Student: The target is a bacterial HutD-family protein, with this sequence: MIKLTEKNKLKISKWSGGKTTELKIYPENSIYEKRNFLWRVSTATVETEKSNFTKLLKIKRILMILEGKIKLIHENHYEKILSQYEKDSFMGDWETKSFGKVTDFNLMLSKNFDGDIKKIIFKNKSISKKLEKKNTYIFYSKNGRFDFYIENKKYTLNSENTLEITDFDGKIIIEKYEQSTLIYAKVFKV

The starting minibinder is: SYESDDDRGGSRSQREMRALIYQLLARYLNQNGGDDDDDDDIREIDDAMYARFARAAARLAARRI

Backbone model:
């Protein structure tokens, strides 16, 4: 299954320290506030200098910084400073505080799921990427445009839109347009 | 970088040609799977490979199929 979703169709939630755009929640009928999801991909703008992360029991979090710089303090674990495109993996039930205003990309995973967040590096205009049927891929354009060539079809990913690819084995081609940055989440059952 | 859409008479044709090139490339890469050891399953498409399939695409477009 291949699904393009435009920015204006994505759920946006405002909170006291910023806003969060939900890129995907699984299963589809899940509601974040009810904590009945198995995994979730989101991007957030943190508009306050100090924030406390919501505790999420039995949820792994992977966080990548898209803009800005942040210090994470994981009480009784460690501290970590993240610059642009750096990431950290931690448990949602840790007491975590953050310092800094950022835009981030976040993957939340229940115990039966794992995954990663990656920025795709283009040395030239295009790359091929092998996709595996066991994985769900959520591609996100932070900025700019990409064309995806999949099974004799072209899909155009515009800025801040998402392309979800599930149940697909094979190589796809991604063509980059100038001034663009491509991020993806990969999710699989363990 | 890619060419602007503002080029009269050639811009649409150039976009259609690029799409054909990449479609031919994608078919080739899926049929001739010889690159299976990439760290993150990603391979750059270099100028030489692009040029090979650009020639093939040009021949197909000229036939007006």
């Amino acid at each position: 299954m291949i699904k393009l979703t435009e920015k204006n169709k994505l759920k946006i939630s405002k909170w006291s320290g910023g806003k969060t755009t939900e890129l995907k929640i699984y299963p589809e009928n899940s509601i974040y506030e009810k904590r009945n999801f198995l995994w979730r991909v989101s991007t957030a703008t943190v508009e306050t200098e100090k924030s406390n992360f919501t505790k999420l029991l039995k949820i792994k979090r992977i966080l990548m910084i898209l803009e800005g710089k942040i210090k994470l303090i994981h009480e009784n674990h460690y501290e970590k400073i993240l610059s642009q495109y750096e990431k950290d993996s931690f448990m949602g039930d840790w007491e975590t505080k953050s310092f800094g205003k950022v835009t981030d990309f976040n993957l939340m995973l229940s115990k039966n799921f794992d995954g990663d967040i990656k920025k795709i590096i283009f040395k030239n205009k295009s790359i091929s990427k092998k996709l595996e049927k066991k994985n769900t891929y959520i591609f996100y354009s932070k900025n700019g445009r990409f064309d995806f060539y999949i099974e004799n079809k072209k899909y155009t990913l515009n800025s801040e839109n998402t392309l979800e690819i599930t149940d697909f084995d094979g190589k796809i081609i991604i063509e980059k347009y100038e001034q663009s940055t491509l991020i993806y989440a990969k999710v699989f059952k363990v | 970088s890619y060419e602007s859409d503002d080029d009269r008479g050639g811009s649409r044709s150039q976009r259609e040609m690029r799409a054909l090139i990449y479609q031919l490339l994608a078919r080739y890469l899926n049929q001739n799977g010889g690159d299976d050891d990439d760290d993150d399953d990603i391979r750059e498409i270099d100028d030489a490979m692009y040029a090979r399939f650009a020639r093939a695409a040009a021949r197909l477009a000229a036939r007006r199929i």

The structures and binding effects we discuss may be plausible, but all are predicted rather than measured. What does the swap G34A do?

Tutor: It is computed to be neutral, so we keep the starting design. The binder's Gly34 sits in a loop and only grazes the target's Lys171. Alanine adds a methyl group but finds no lasting contact with the target.

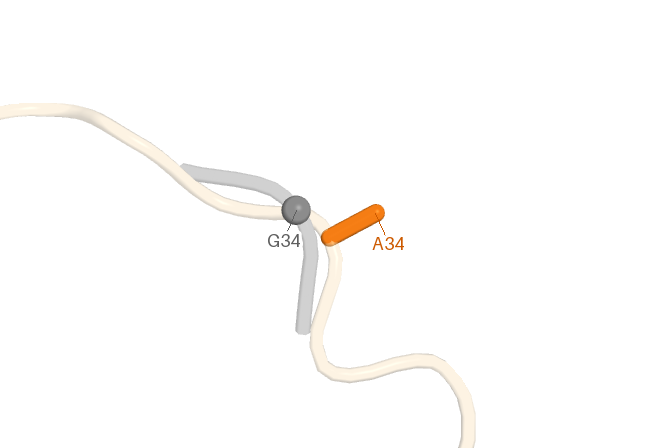
G34A is shown with no target residue near enough to draw, in the close-up colours of gray for the old side chain, orange for the new and blue for the target. Each close-up shows one of several predicted models, with close polar atoms joined by dashes; the text goes by what most predictions agree on, which may be fewer bonds.

Student: What about R8P?

Tutor: That swap is computed to be favorable, and it gives the best design so far. The binder's Arg8, in a loop, has no stable partner, while proline brushes the target's Arg145 and Tyr177. The binder also gains a salt bridge from Asp7 to target Arg145 and a hydrogen bond from Glu44 to target Asn124. Proline may help by stiffening the loop and removing a positive charge near Arg145.

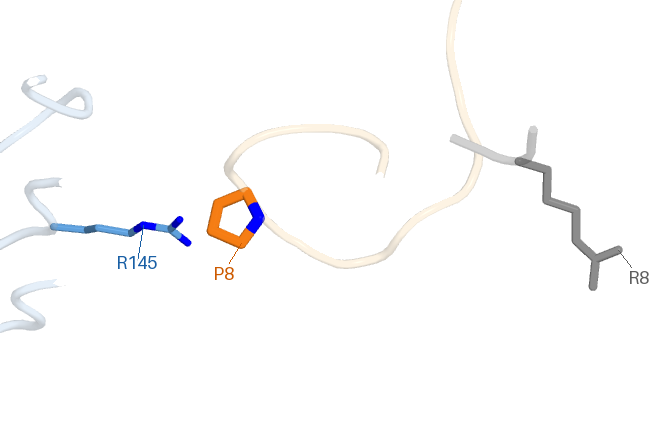
R8P is shown near target Arg145, with the old binder laid onto the new pose.

Student: How does Y22F+G34I fare?

Tutor: By the model, it is far less likely to bind, and we drop it. On the binder's helix, Tyr22 rests against the target's Ser126, Tyr149, Ile173 and Glu175 and hydrogen bonds to Ser126. Phenylalanine keeps the packing but lacks the hydroxyl and loses that bond. Binder Arg18 also loses its hydrogen bond to target Tyr177, and binder Glu44 loses the one it gained. Ile34 bonds through its backbone to target Lys171, as Gly34 now does. The missing hydroxyl is a plausible cause, though the swaps are not separated.

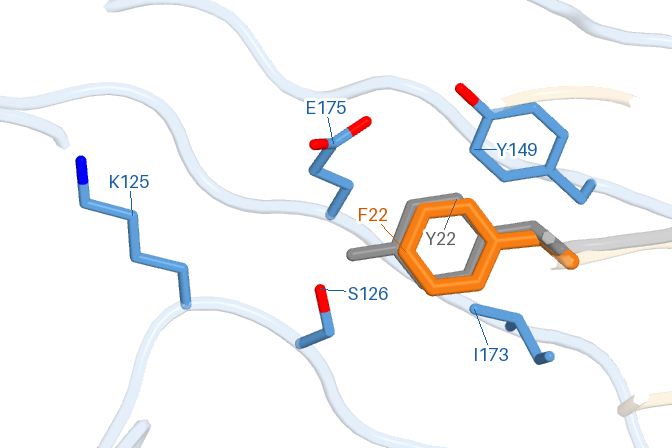
Y22F is shown among target Ser126, Tyr149, Ile173 and Glu175.

Student: And Y22M+R43L?

Tutor: The pair is computed to be strongly unfavorable and is discarded. Of the tyrosine's partners on the target, methionine retains only Tyr149. In the binder's strand, Leu43 preserves the backbone hydrogen bond that Arg43 makes with target Ser128. Elsewhere, the links from binder Asp7 to target Arg145 and from binder Arg18 to target Tyr177 disappear. I suspect a flexible methionine cannot replace the ring and hydroxyl, but R43L may contribute.

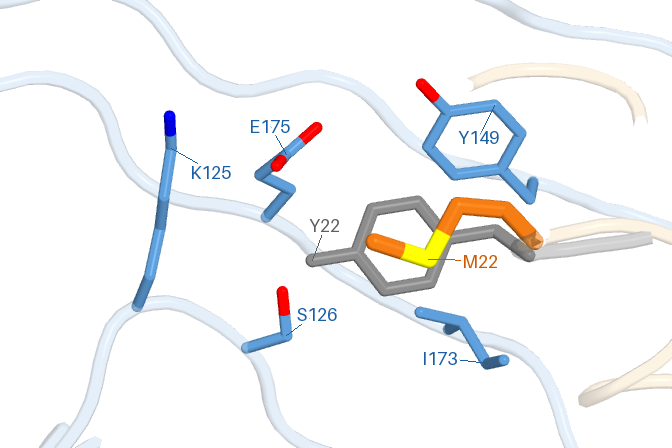
Y22M is shown with target Ser126, Tyr149, Ile173 and Glu175.

Student: What happens with L29V+I42K?

Tutor: Binding becomes much less likely in the model, so neither swap stays. The binder's strand residue Ile42 nestles against the target's Ile120, Ile127 and Lys129. Lysine hydrogen bonds to the backbone of target Ile121 but keeps only the packing against Ile127. On the helix, Val29 settles against target Ser128 and Lys171, which Leu29 hardly reaches. Putting a charge on a hydrophobic patch could explain the result, although I cannot exclude the valine, which suits helices less well.

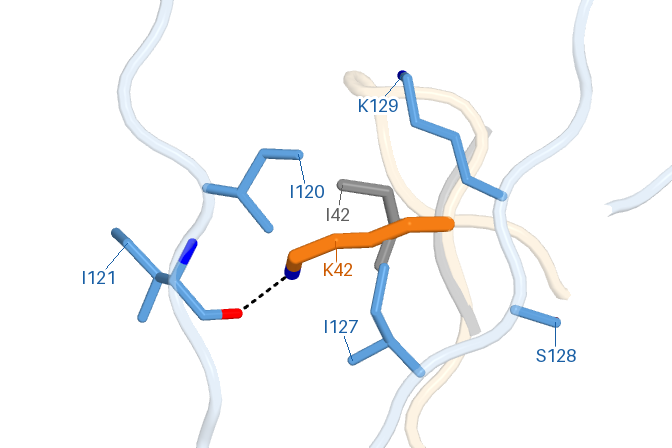
I42K is shown beside target Ile120, Ile121, Ile127 and Lys129.

Student: What does D39E do?

Tutor: The model finds little difference, and the best design so far stands. The binder's loop residue Asp39 just skims target Lys118. Glutamate carries the same charge on a longer side chain and has no steady partner.

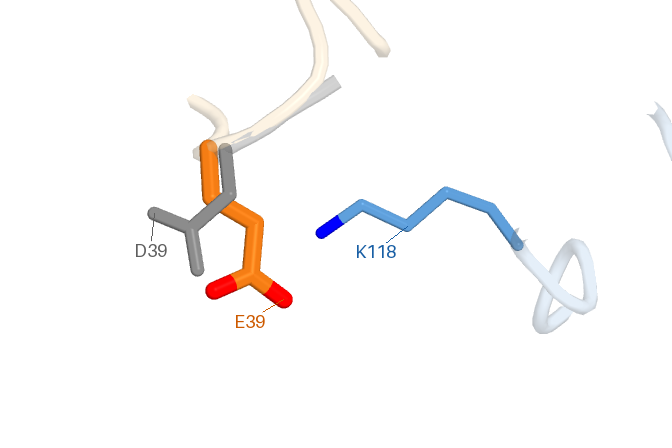
D39E is shown near target Lys118.

Student: How about E44M+I45P?

Tutor: This design is computed to be highly unfavorable and is set aside. At the end of the binder's strand, Glu44 hydrogen bonds to target Lys123 and Asn124. Just beyond it, Ile45 pairs its backbone with target Ser126 and lies against Ile127 and Ile173. After the swaps, the model cannot place the binder reliably, so there are no new contacts to read. Proline lacks a backbone amide hydrogen and might disrupt the pairing, but that is an inference.

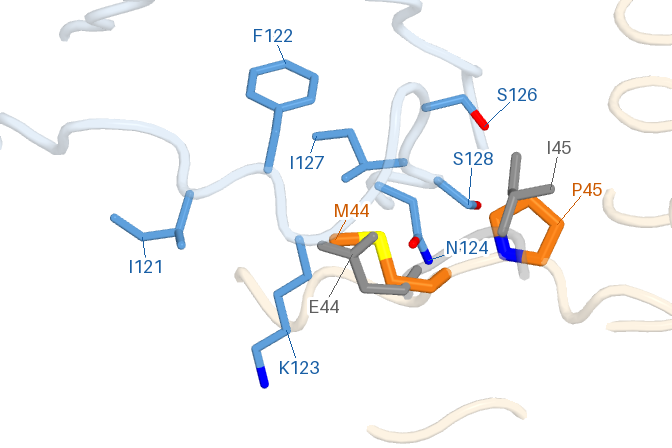
E44M+I45P is shown with target Lys123, Asn124, Ser126 and Ile127.

Student: What comes of Q23F?

Tutor: The model makes it more likely to bind, and it becomes the best design so far. Gln23, on the binder's helix, touches target Asn152 and hydrogen bonds to its backbone. Phenylalanine gives up that bond but spreads across the target's Tyr149, Asn152 and Lys153. Broad contact from an aromatic ring seems to be worth more here than the polar bond.

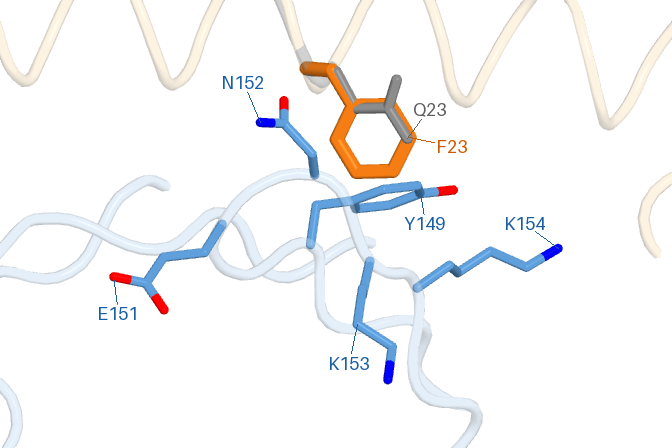
Q23F is shown beside target Tyr149, Asn152 and Lys153.

Student: And E3S+L29N?

Tutor: It is far less likely to bind, by the model, and is not kept. The binder's loop position 3 has no persistent target contact with either residue. Where Leu29 only grazes target Ser128 and Lys171, Asn29 hydrogen bonds to both, so the contacts do not explain the loss. Asparagine may destabilize the helix, but neither swap is tested alone.

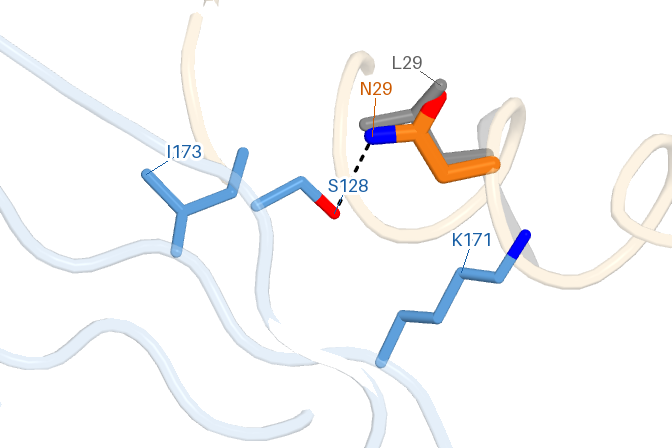
L29N is shown with target Ser128, Lys171 and Ile173.

Student: What is the result for E44Q+I45Q?

Tutor: It is computed to be very unfavorable, so we leave it behind. The predicted placement is too uncertain to say what replaces the hydrogen bonds of binder Glu44 or the packing of Ile45. Both designs that replace Ile45 behave this way, which suggests that its hydrophobic contact with target Ile127 and Ile173 matters. Both also change position 44, however.

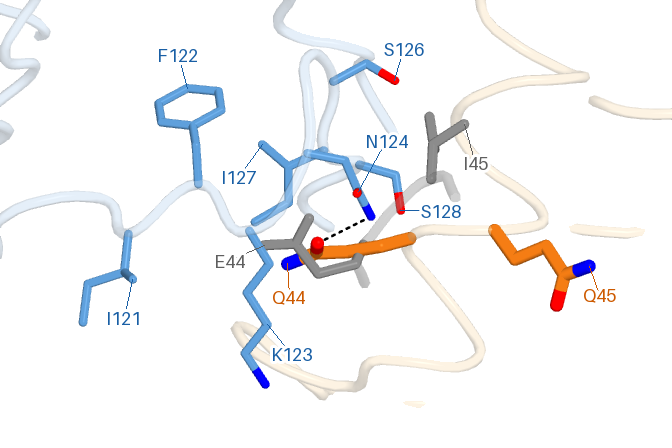
E44Q+I45Q is shown near target Lys123, Asn124, Ser126 and Ile127.

Student: How does D39E+E44Q do?

Tutor: Together they are computed to be favorable, and both join the best design so far. The binder's position 39 has no stable contact before or after. Gln44 still leans on target Lys123, but hydrogen bonds to the target backbone at Ile121 and Lys123, where glutamate uses Lys123 and Asn124. Binder Asp37 also gains a salt bridge to target Lys171.

An amide can donate hydrogen bonds to backbone carbonyls, which a carboxylate cannot. D39E alone is neutral in an earlier design, so E44Q is the likelier contributor, though it is not strictly isolated. This also points to I45Q as the trouble in the previous pair.

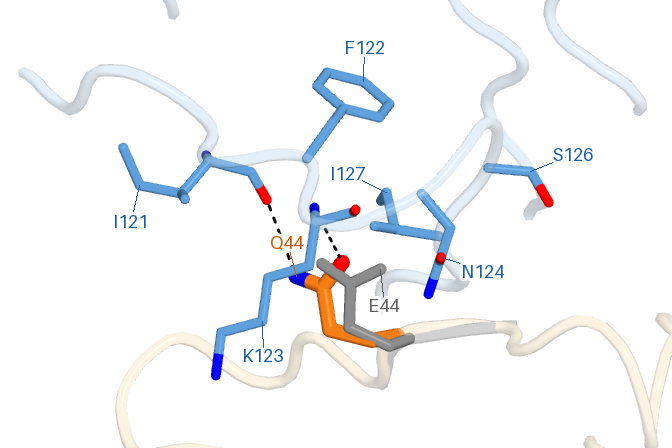
E44Q is shown with target Ile121, Lys123 and Asn124.

Student: What about D35G?

Tutor: Binding is about as likely as before, by the model, and the swap is not adopted. Neither residue at this binder loop position holds on to the target. Nearby, binder Gly33 gains a backbone hydrogen bond to target Lys171, with no evident benefit.

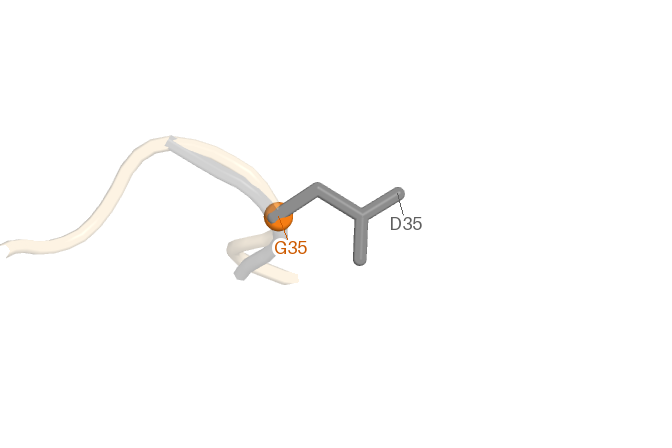
D35G is shown with no target residue close enough to draw.

Student: And D41Q?

Tutor: That is computed to be unfavorable, so Asp41 stays. Both residues sit in the binder's strand, touch target Lys130 and pair with its backbone. Glutamine removes a close approach of like charges with target Glu132, which ought to help. Meanwhile, the binder's loop changes partners: its Asp35 and Glu39 gain salt bridges to target Lys130 and Lys118, respectively, while its Asp37 loses the bridge to Lys171. These contacts give no clear reason for the decline.

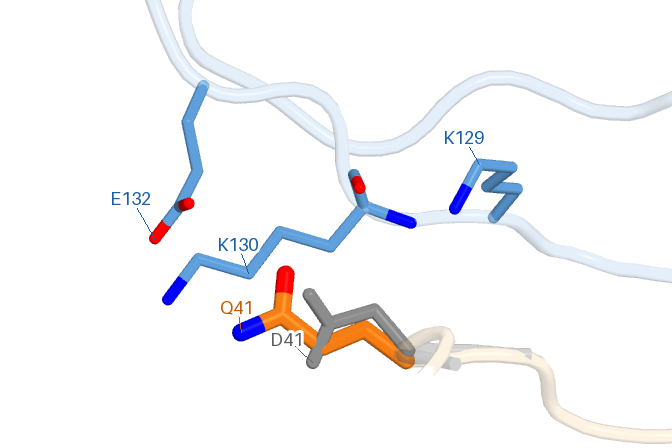
D41Q is shown beside target Lys129, Lys130 and Glu132.

Student: What happens with F23Q+I42R?

Tutor: The model finds this design much less likely to bind, and we drop it. Binder Gln23 returns to target Asn152, giving up the ring's contact with Tyr149 and Lys153. Binder Arg42 keeps the isoleucine's packing partners and adds a hydrogen bond to the backbone of target Lys119. Undoing Q23F probably costs something. As with lysine, a charge beside target Ile120 and Ile127 may add to the cost, even with the packing retained.

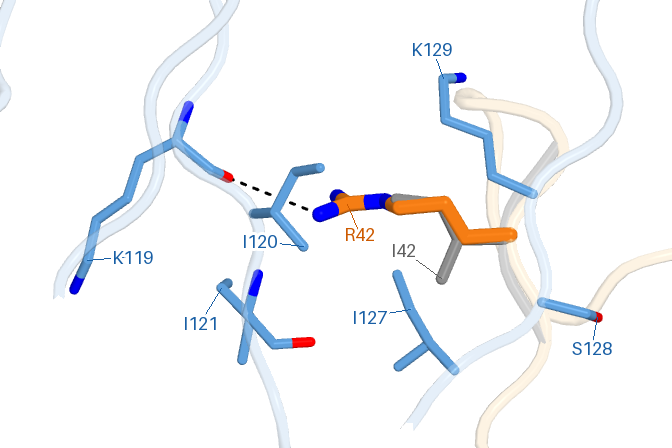
I42R is shown among target Lys119, Ile120, Ile127 and Lys129.

Student: What does D7S do?

Tutor: Its computed effect is negligible, and we keep Asp7. Serine loses the salt bridge to target Arg145, and binder Pro8 comes away from target Tyr177. Binder Arg15 also no longer sits near the like charge of target Lys154. The changes may offset each other, or this loop's salt bridge may be worth little.

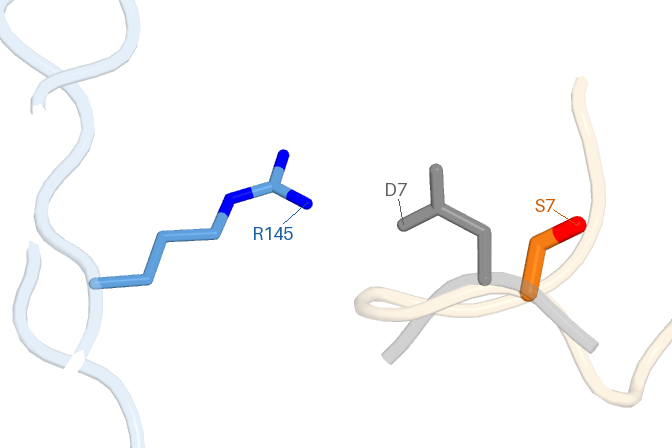
D7S is shown near target Arg145.

Student: How about D5L+A19E?

Tutor: The pair is computed to be roughly neutral and is not carried forward. The binder's loop position 5 has no steady partner either way. On the helix, Ala19 touches target Tyr149, and glutamate keeps that contact while adding a salt bridge to target Lys154. Binder Asp7 loses its bridge to target Arg145, so this may be an even trade.

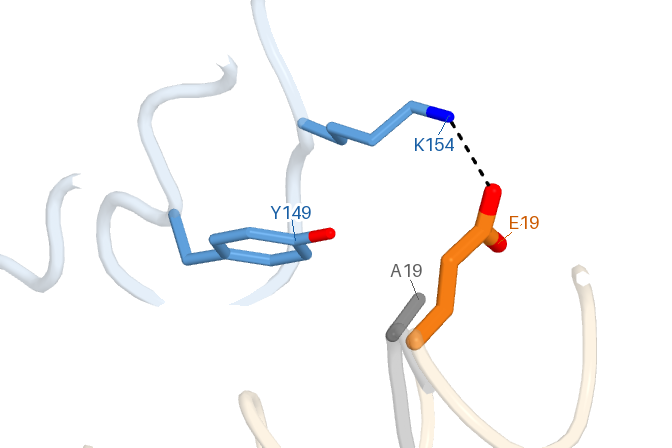
A19E is shown with target Tyr149 and Lys154.

Student: Which design is best overall?

Tutor: The one carrying R8P+Q23F+D39E+E44Q. By the model, it is far more likely to bind than the start, and its interface is predicted with confidence. Its sequence is: SYESDDDPGGSRSQREMRALIYFLLARYLNQNGGDDDDEDDIRQIDDAMYARFARAAARLAARRI

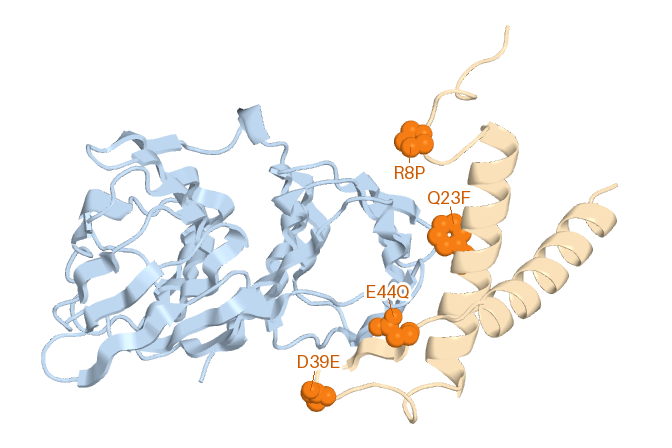
The final complex is shown with the target in pale blue, the binder in pale orange and the side chains that differ from the start as orange spheres.

Student: So what does this target want from a binder?

Tutor: The predictions favor a strand and a helix working together. Binder residues 41, 43 and 45 pair their backbones with target Lys130, Ser128 and Ser126, while hydrophobic Ile42 and Ile45 cover the target's Ile120, Ile127 and Ile173. Aspartate is preferred to glutamine at binder position 41, and glutamine appears to suit 44.

On the helix, they favor tyrosine at 22, for both packing and the hydrogen bond to target Ser126, and an aromatic ring at 23 beside target Tyr149. Binder Leu25 and Ala26 also cover target Ile173, and binder Arg18 pairs with target Glu175, though these positions are never varied. In the loops, proline is favored at 8, while most other single swaps change little.

The predictions argue against replacing Tyr22, Leu29 or Ile45, or placing a positive charge at 42, with the caution that this evidence comes from paired swaps. They also show that an added hydrogen bond or salt bridge need not improve a design.